The target is a glyoxalase-like domain-containing protein from Bacteroidota.

Target sequence: MPLGIKQTVPFLTVADTDASLRFYLDGLGFSIVHEWRPRGRIEWCMIRRDEGFLMMQEPAPDYTGTLPEPRGQGVVVIFLCEDALVLYHEARERNIPVSEPFVGNNLWVVSFTDPDGYRIDFESETDVPEETTYTEWLASRNSTL

Starting minibinder sequence: SESFEEVLKEALERLRSEFPDFRIDASVTEDAAGDDVAVIWLKDKDNKFLGYIWLLDDMTFSFLRLDSDDANRKAETVDELIELVKELQ

All structures and outcomes here come from computation, not from experiment.

## Step 1: Positions 37, 52 and 65

V37R/Y52F/R65M ranks far lower than the starting design. No reliable complex is predicted, so only the old contacts are known: binder Val37 rests on target Thr113, Tyr52 on target Ala19 and Pro115, and Arg65 makes a backbone hydrogen bond to target Arg22. A long, charged arginine may not fit valine's place, but the substitutions are not separated.

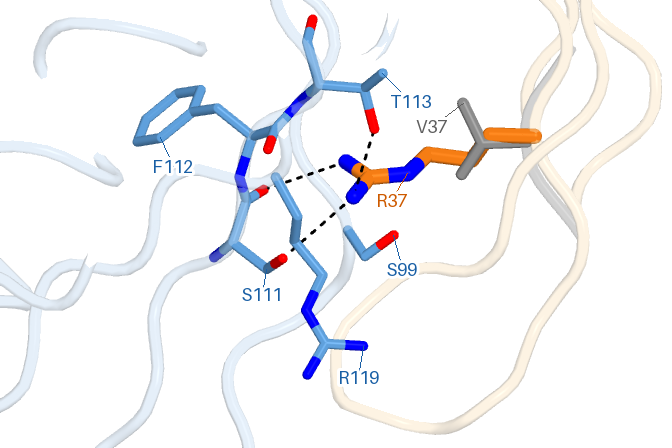
V37R near target Ser111, Thr113 and Arg119, with the old side chain gray, the new one orange and target residues blue. Each close-up shows one of several predicted models, with close polar atoms joined by dashes; the discussion ignores those that don't recur across predictions.

## Step 2: Positions 27, 56 and 70

With S27R/L56F/D70Y, computed binding drops sharply, and the binder's placement is uncertain. Originally, its Ser27 grazes target Pro70, Leu56 lies against target Pro97, and Asp70 has a backbone hydrogen bond to target Arg22. Every replacement is larger, so crowding is plausible.

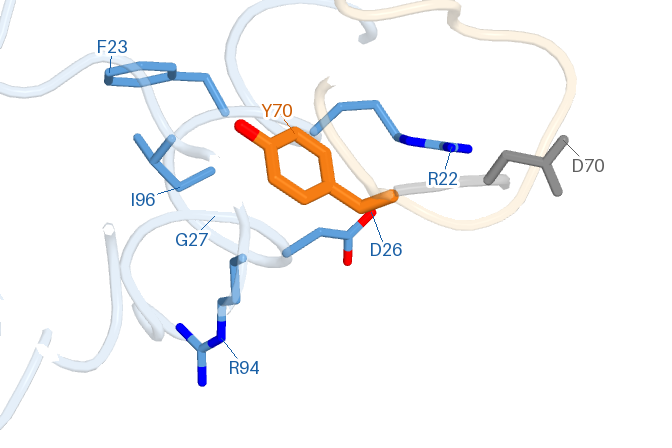
D70Y near target Arg22, Phe23 and Asp26.

## Step 3: Positions 37, 39 and 56

V37Q/V39R/L56V ranks much lower, with no dependable pose. The original binder side chains form a nonpolar patch against target Thr113, Pro115 and Pro97, respectively. Making the valines polar and shortening the leucine probably spoils that fit.

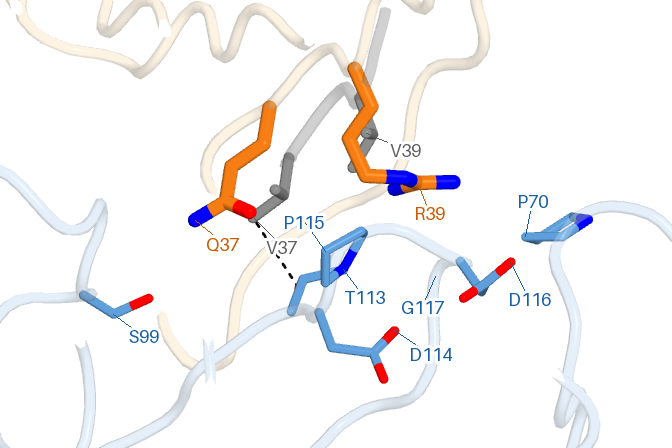
V39R and V37Q near target Thr113, Asp114 and Pro115.

## Step 4: Position 33

A33V alone sends computed binding far down. Binder Ala33 sits in a loop against target Phe102, and valine yields no trustworthy complex. Branching so close to the backbone may hinder the loop's shape or its approach to the ring.

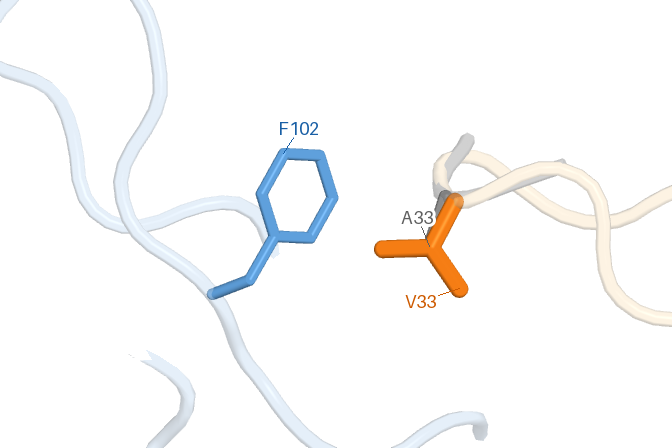
A33V beside target Phe102.

## Step 5: Position 72

N72F ranks far higher and becomes the working design. In its binder loop, Asn72 reaches only target Asn95. Phe72 keeps the backbone hydrogen bond to that residue and spreads across target Arg22, Phe23, Asn95, Ile96 and Pro97, while binder Lys74 also settles against Asn95. The ring likely buries a largely nonpolar patch that asparagine leaves open.

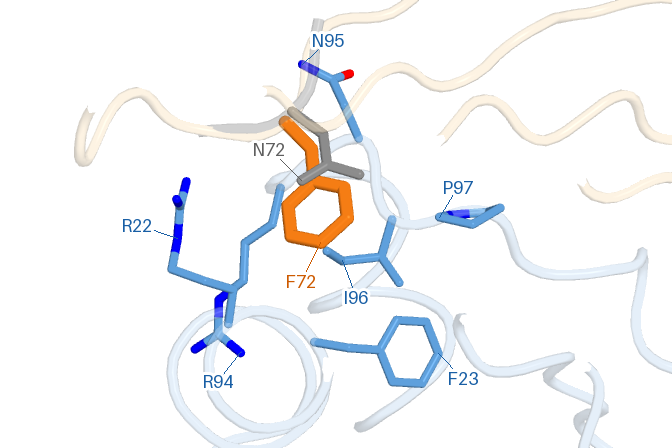
N72F among target Arg22, Phe23, Asn95, Ile96 and Pro97.

## Step 6: Positions 56, 64 and 72

Computed binding falls steeply with L56S/L64G/F72N, and no clear pose emerges. The binder gives up the new ring, the leucine covering target Pro97 and Val98, and the leucine against target Arg22. Losing so much hydrophobic surface at once is the likely cause.

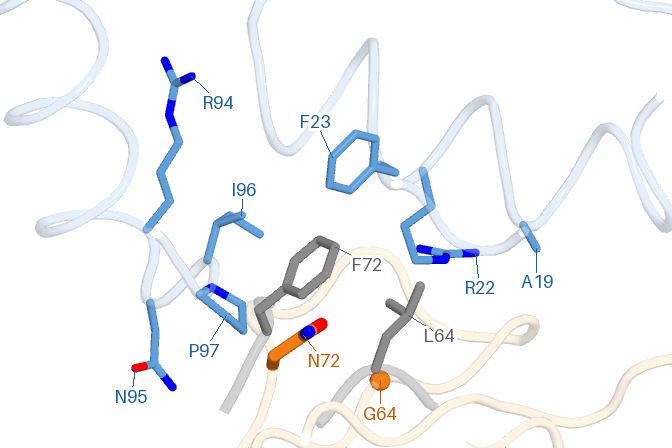
F72N and L64G near target Ala19, Arg22, Phe23 and Pro97.

## Step 7: Positions 29, 37 and 73

T29E/V37D/R73L ranks well below the working design. Binder Glu29 now reaches target Pro70, Asp37 hydrogen-bonds to target Thr113 where valine packed, and position 73 still only brushes target Asn95. However, binder Asp31 and Ala32 lose their backbone hydrogen bonds to target Arg119 and Ser111. The added charges may displace this edge of the binder.

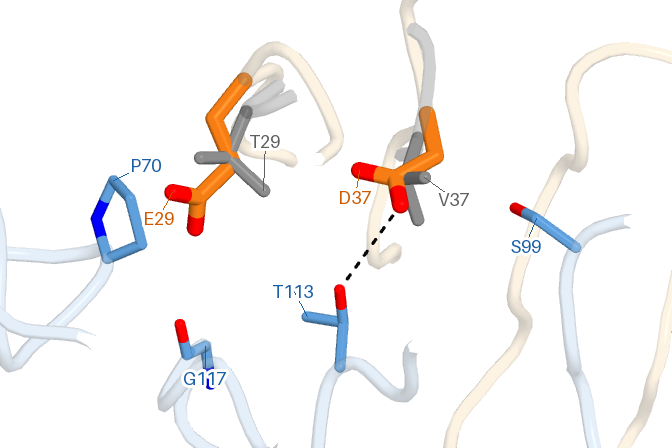
T29E and V37D near target Pro70, Ser99 and Thr113.

## Step 8: Positions 9, 35 and 72

Under K9E/D35N/F72N, computed binding goes down. Binder positions 9 and 35 make no lasting target contact before or after. Asn72 retreats to target Asn95 alone, and binder Lys74 lets go of that residue. This reverses step 5, so the missing ring is the probable explanation.

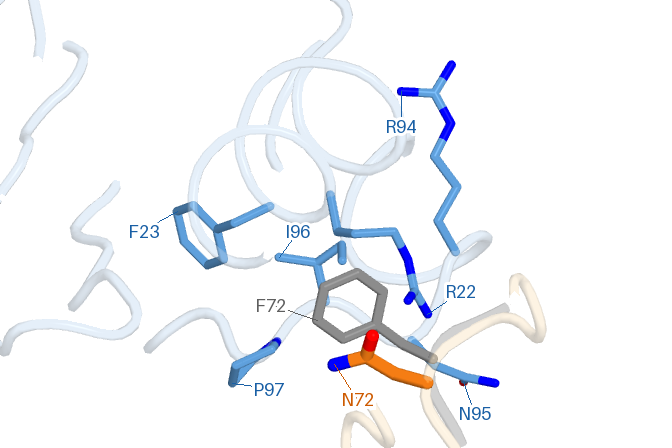
F72N near target Phe23, Asn95, Ile96 and Pro97.

## Step 9: Positions 52, 62 and 73

Y52R/S62A/R73K ranks about level and is not kept. Binder Arg52 loses tyrosine's contact with target Ala19 but hydrogen-bonds to the backbone of target Pro115, as binder Trp41 stops doing so. Ala62 stays on target Pro97 without serine's hydrogen bond to target Asn95, which Lys73 only skims. Gains and losses appear to cancel.

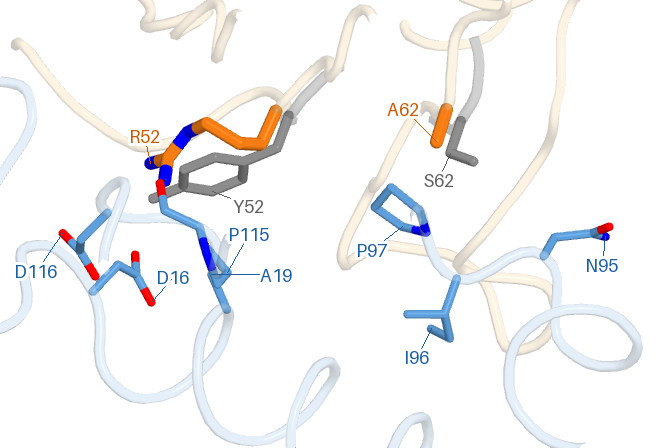
Y52R and S62A near target Ala19, Asn95, Pro97 and Pro115.

## Step 10: Positions 31, 56 and 64

D31N/L56T/L64E brings a large fall in computed binding. Binder Asn31 still hydrogen-bonds to target Ser99 but lacks the backbone bond to target Arg119. The shorter Thr56 keeps target Pro97 and loses Val98. Glu64 lies against target Ala19 and Arg22 without forming a salt bridge, so its charge may be poorly compensated.

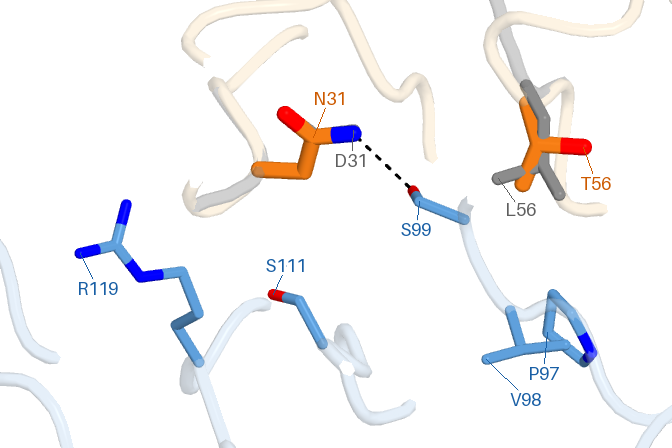
D31N and L56T near target Pro97, Val98, Ser99 and Arg119.

## Step 11: Positions 33, 62 and 71

A33R/S62N/A71G ranks higher, and all three substitutions are carried forward. Binder Arg33 keeps alanine's contact with target Phe102 and adds a salt bridge to target Glu100. Unlike valine, it is unbranched near the backbone, which may let it fit. Asn62 preserves serine's contacts, and Gly71 has no steady ones.

Target Arg22 also gains a salt bridge from binder Asp69 and a backbone hydrogen bond from Leu66, while losing the one from Asp70. The new charge pairs may explain the improvement, though no substitution is isolated.

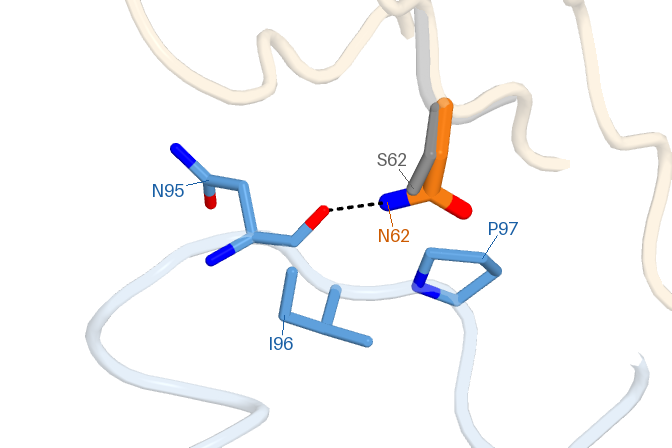
S62N beside target Asn95, Ile96 and Pro97.

## Step 12: Positions 41, 49 and 65

Computed binding hardly moves with W41Q/F49Y/R65A, so the working design stands. Binder Gln41 only grazes target Glu69 and Pro115, where tryptophan packed and hydrogen-bonded. Tyr49 still covers target Ala15 and Asp16. Ala65 retains the hydrogen bond to target Arg22, which needs only backbone, though binder Asp69 loses its salt bridge. The contacts do not explain why these losses cost so little.

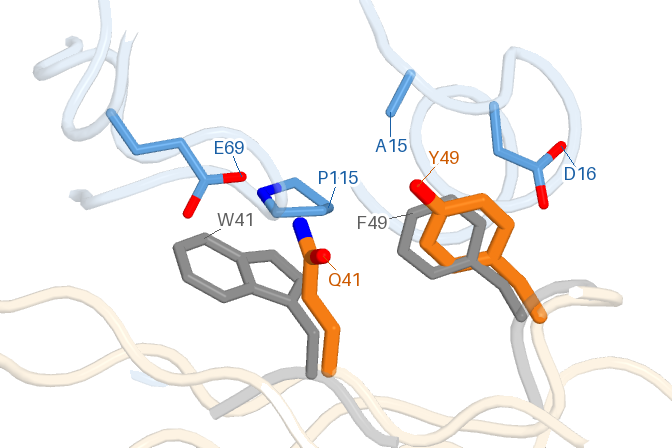
F49Y and W41Q near target Ala15, Asp16, Glu69 and Pro115.

## Step 13: Positions 33, 39 and 74

R33H/V39R/K74H ranks far lower and leaves the complex poorly defined. Shorter and mostly neutral, histidine is unlikely to replace binder Arg33's salt bridge to target Glu100, and may not match Lys74's packing on target Asn95. As in step 3, arginine displaces the small binder Val39 near target Pro115, making it a suspect.

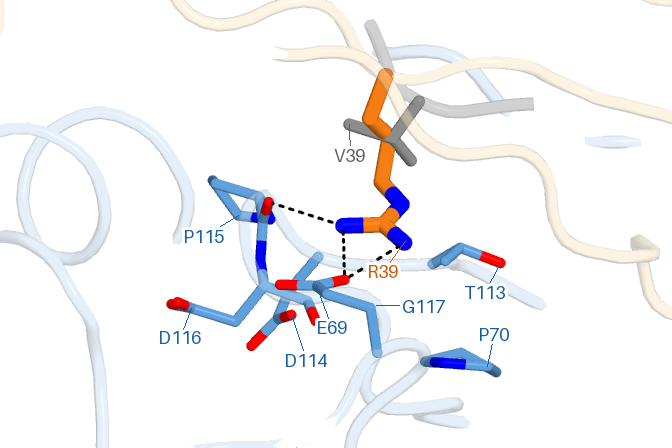
V39R near target Thr113, Pro115 and Asp116.

## Step 14: Positions 25, 27 and 56

D25S/S27F/L56M raises computed binding and gives the new working design. Binder Ser27 meets only target Pro70, whereas Phe27 also covers Glu69, Asp116 and Gly117. Flexible Met56 spans target Pro97 and Val98, the latter a contact leucine lost in step 11. Position 25 stays out of contact, and binder Trp41 picks up target Ala15. Broader packing at 27 and 56 probably helps, in unknown shares.

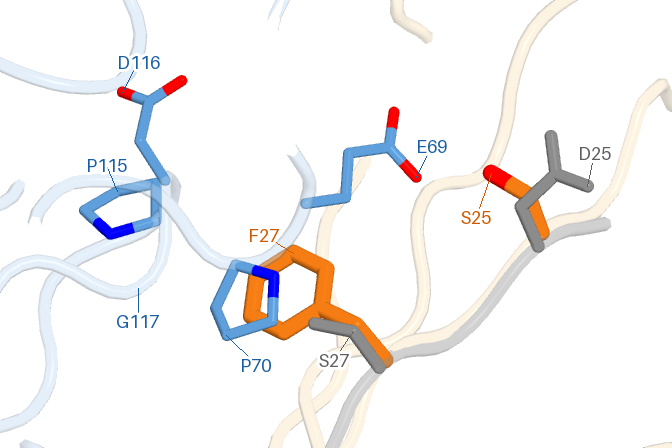
S27F and D25S near target Glu69, Pro70, Asp116 and Gly117.

## Step 15: Positions 27, 30 and 72

F27I/E30V/F72Q ranks lower. Binder Ile27 reaches only target Pro70 and Asp116, and Gln72 keeps target Asn95 and Ile96 but loses Arg22, Phe23 and Pro97. Position 30 remains marginal beside target Arg119, while binder Ala32 loses its backbone bond to target Ser111. Both patches seem to prefer a broad, flat ring.

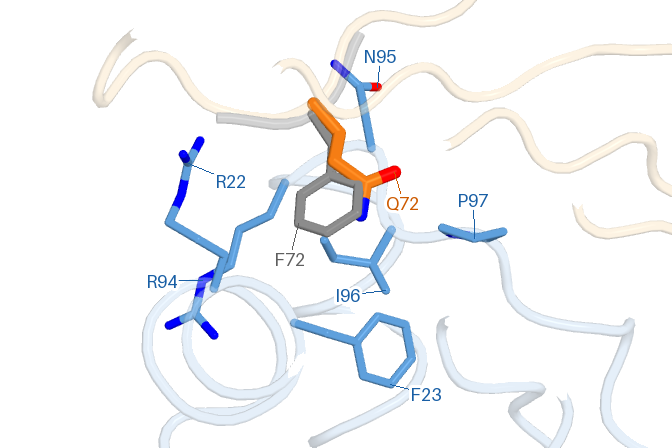
F72Q among target Arg22, Phe23, Asn95, Ile96 and Pro97.

## Step 16: Positions 31, 56 and 68

With D31Y/M56W/S68W, computed binding goes down heavily. Binder Tyr31 touches target Ser99 but loses aspartate's hydrogen bonds to it and to target Arg119. Trp56 extends to Ser99, and Trp68 merely keeps serine's backbone bond to target Arg22. Backbone bonds from binder Ala32 and Arg65 also disappear, and Phe72 shifts off Arg22, suggesting that the added bulk pushes the binder out of position.

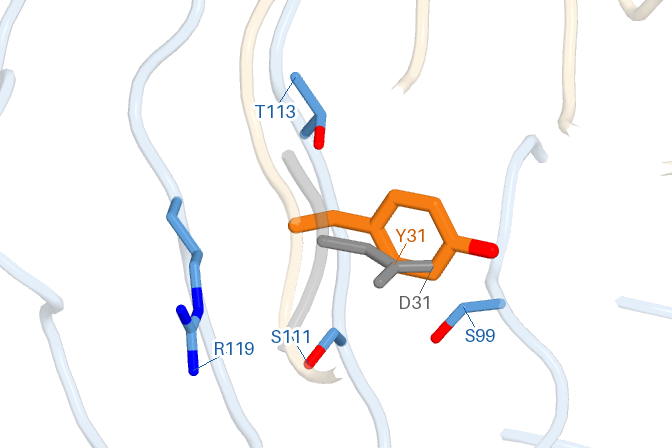
D31Y near target Ser99, Ser111 and Arg119.

## What this target wants from a binder

The best design is that of step 14, which carries D25S/S27F/A33R/L56M/S62N/A71G/N72F and ranks far above the start.

Final sequence: SESFEEVLKEALERLRSEFPDFRISAFVTEDARGDDVAVIWLKDKDNKFLGYIWLMDDMTFNFLRLDSDDGFRKAETVDELIELVKELQ

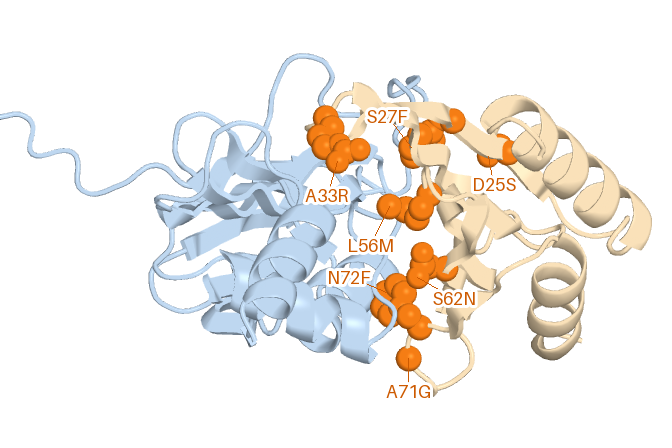
The final complex, with the target pale blue, the binder pale orange and side chains that differ from the start as orange spheres.

Above all, the predictions favor phenylalanine at binder position 72, over target Phe23, Ile96 and Pro97. With evidence only from combined substitutions, they also favor phenylalanine at 27 against target Pro70, methionine or leucine at 56 on target Pro97, and arginine at 33 beside target Glu100 and Phe102. Binder Trp54 lies against target Phe23, Pro97 and Pro115, though it is never varied.

Higher-ranking designs keep valines at 37 and 39, Leu64 against target Arg22, and the backbone hydrogen bonds from binder Asp31 and Ala32 to target Arg119 and Ser111. Binder positions 41, 49, 52, 62 and 65 appear to accept some change.

The predictions disfavor valine at 33 and, less certainly, polar or charged residues at 37 and 39, replacement of Asp31, and short or very bulky side chains at 56.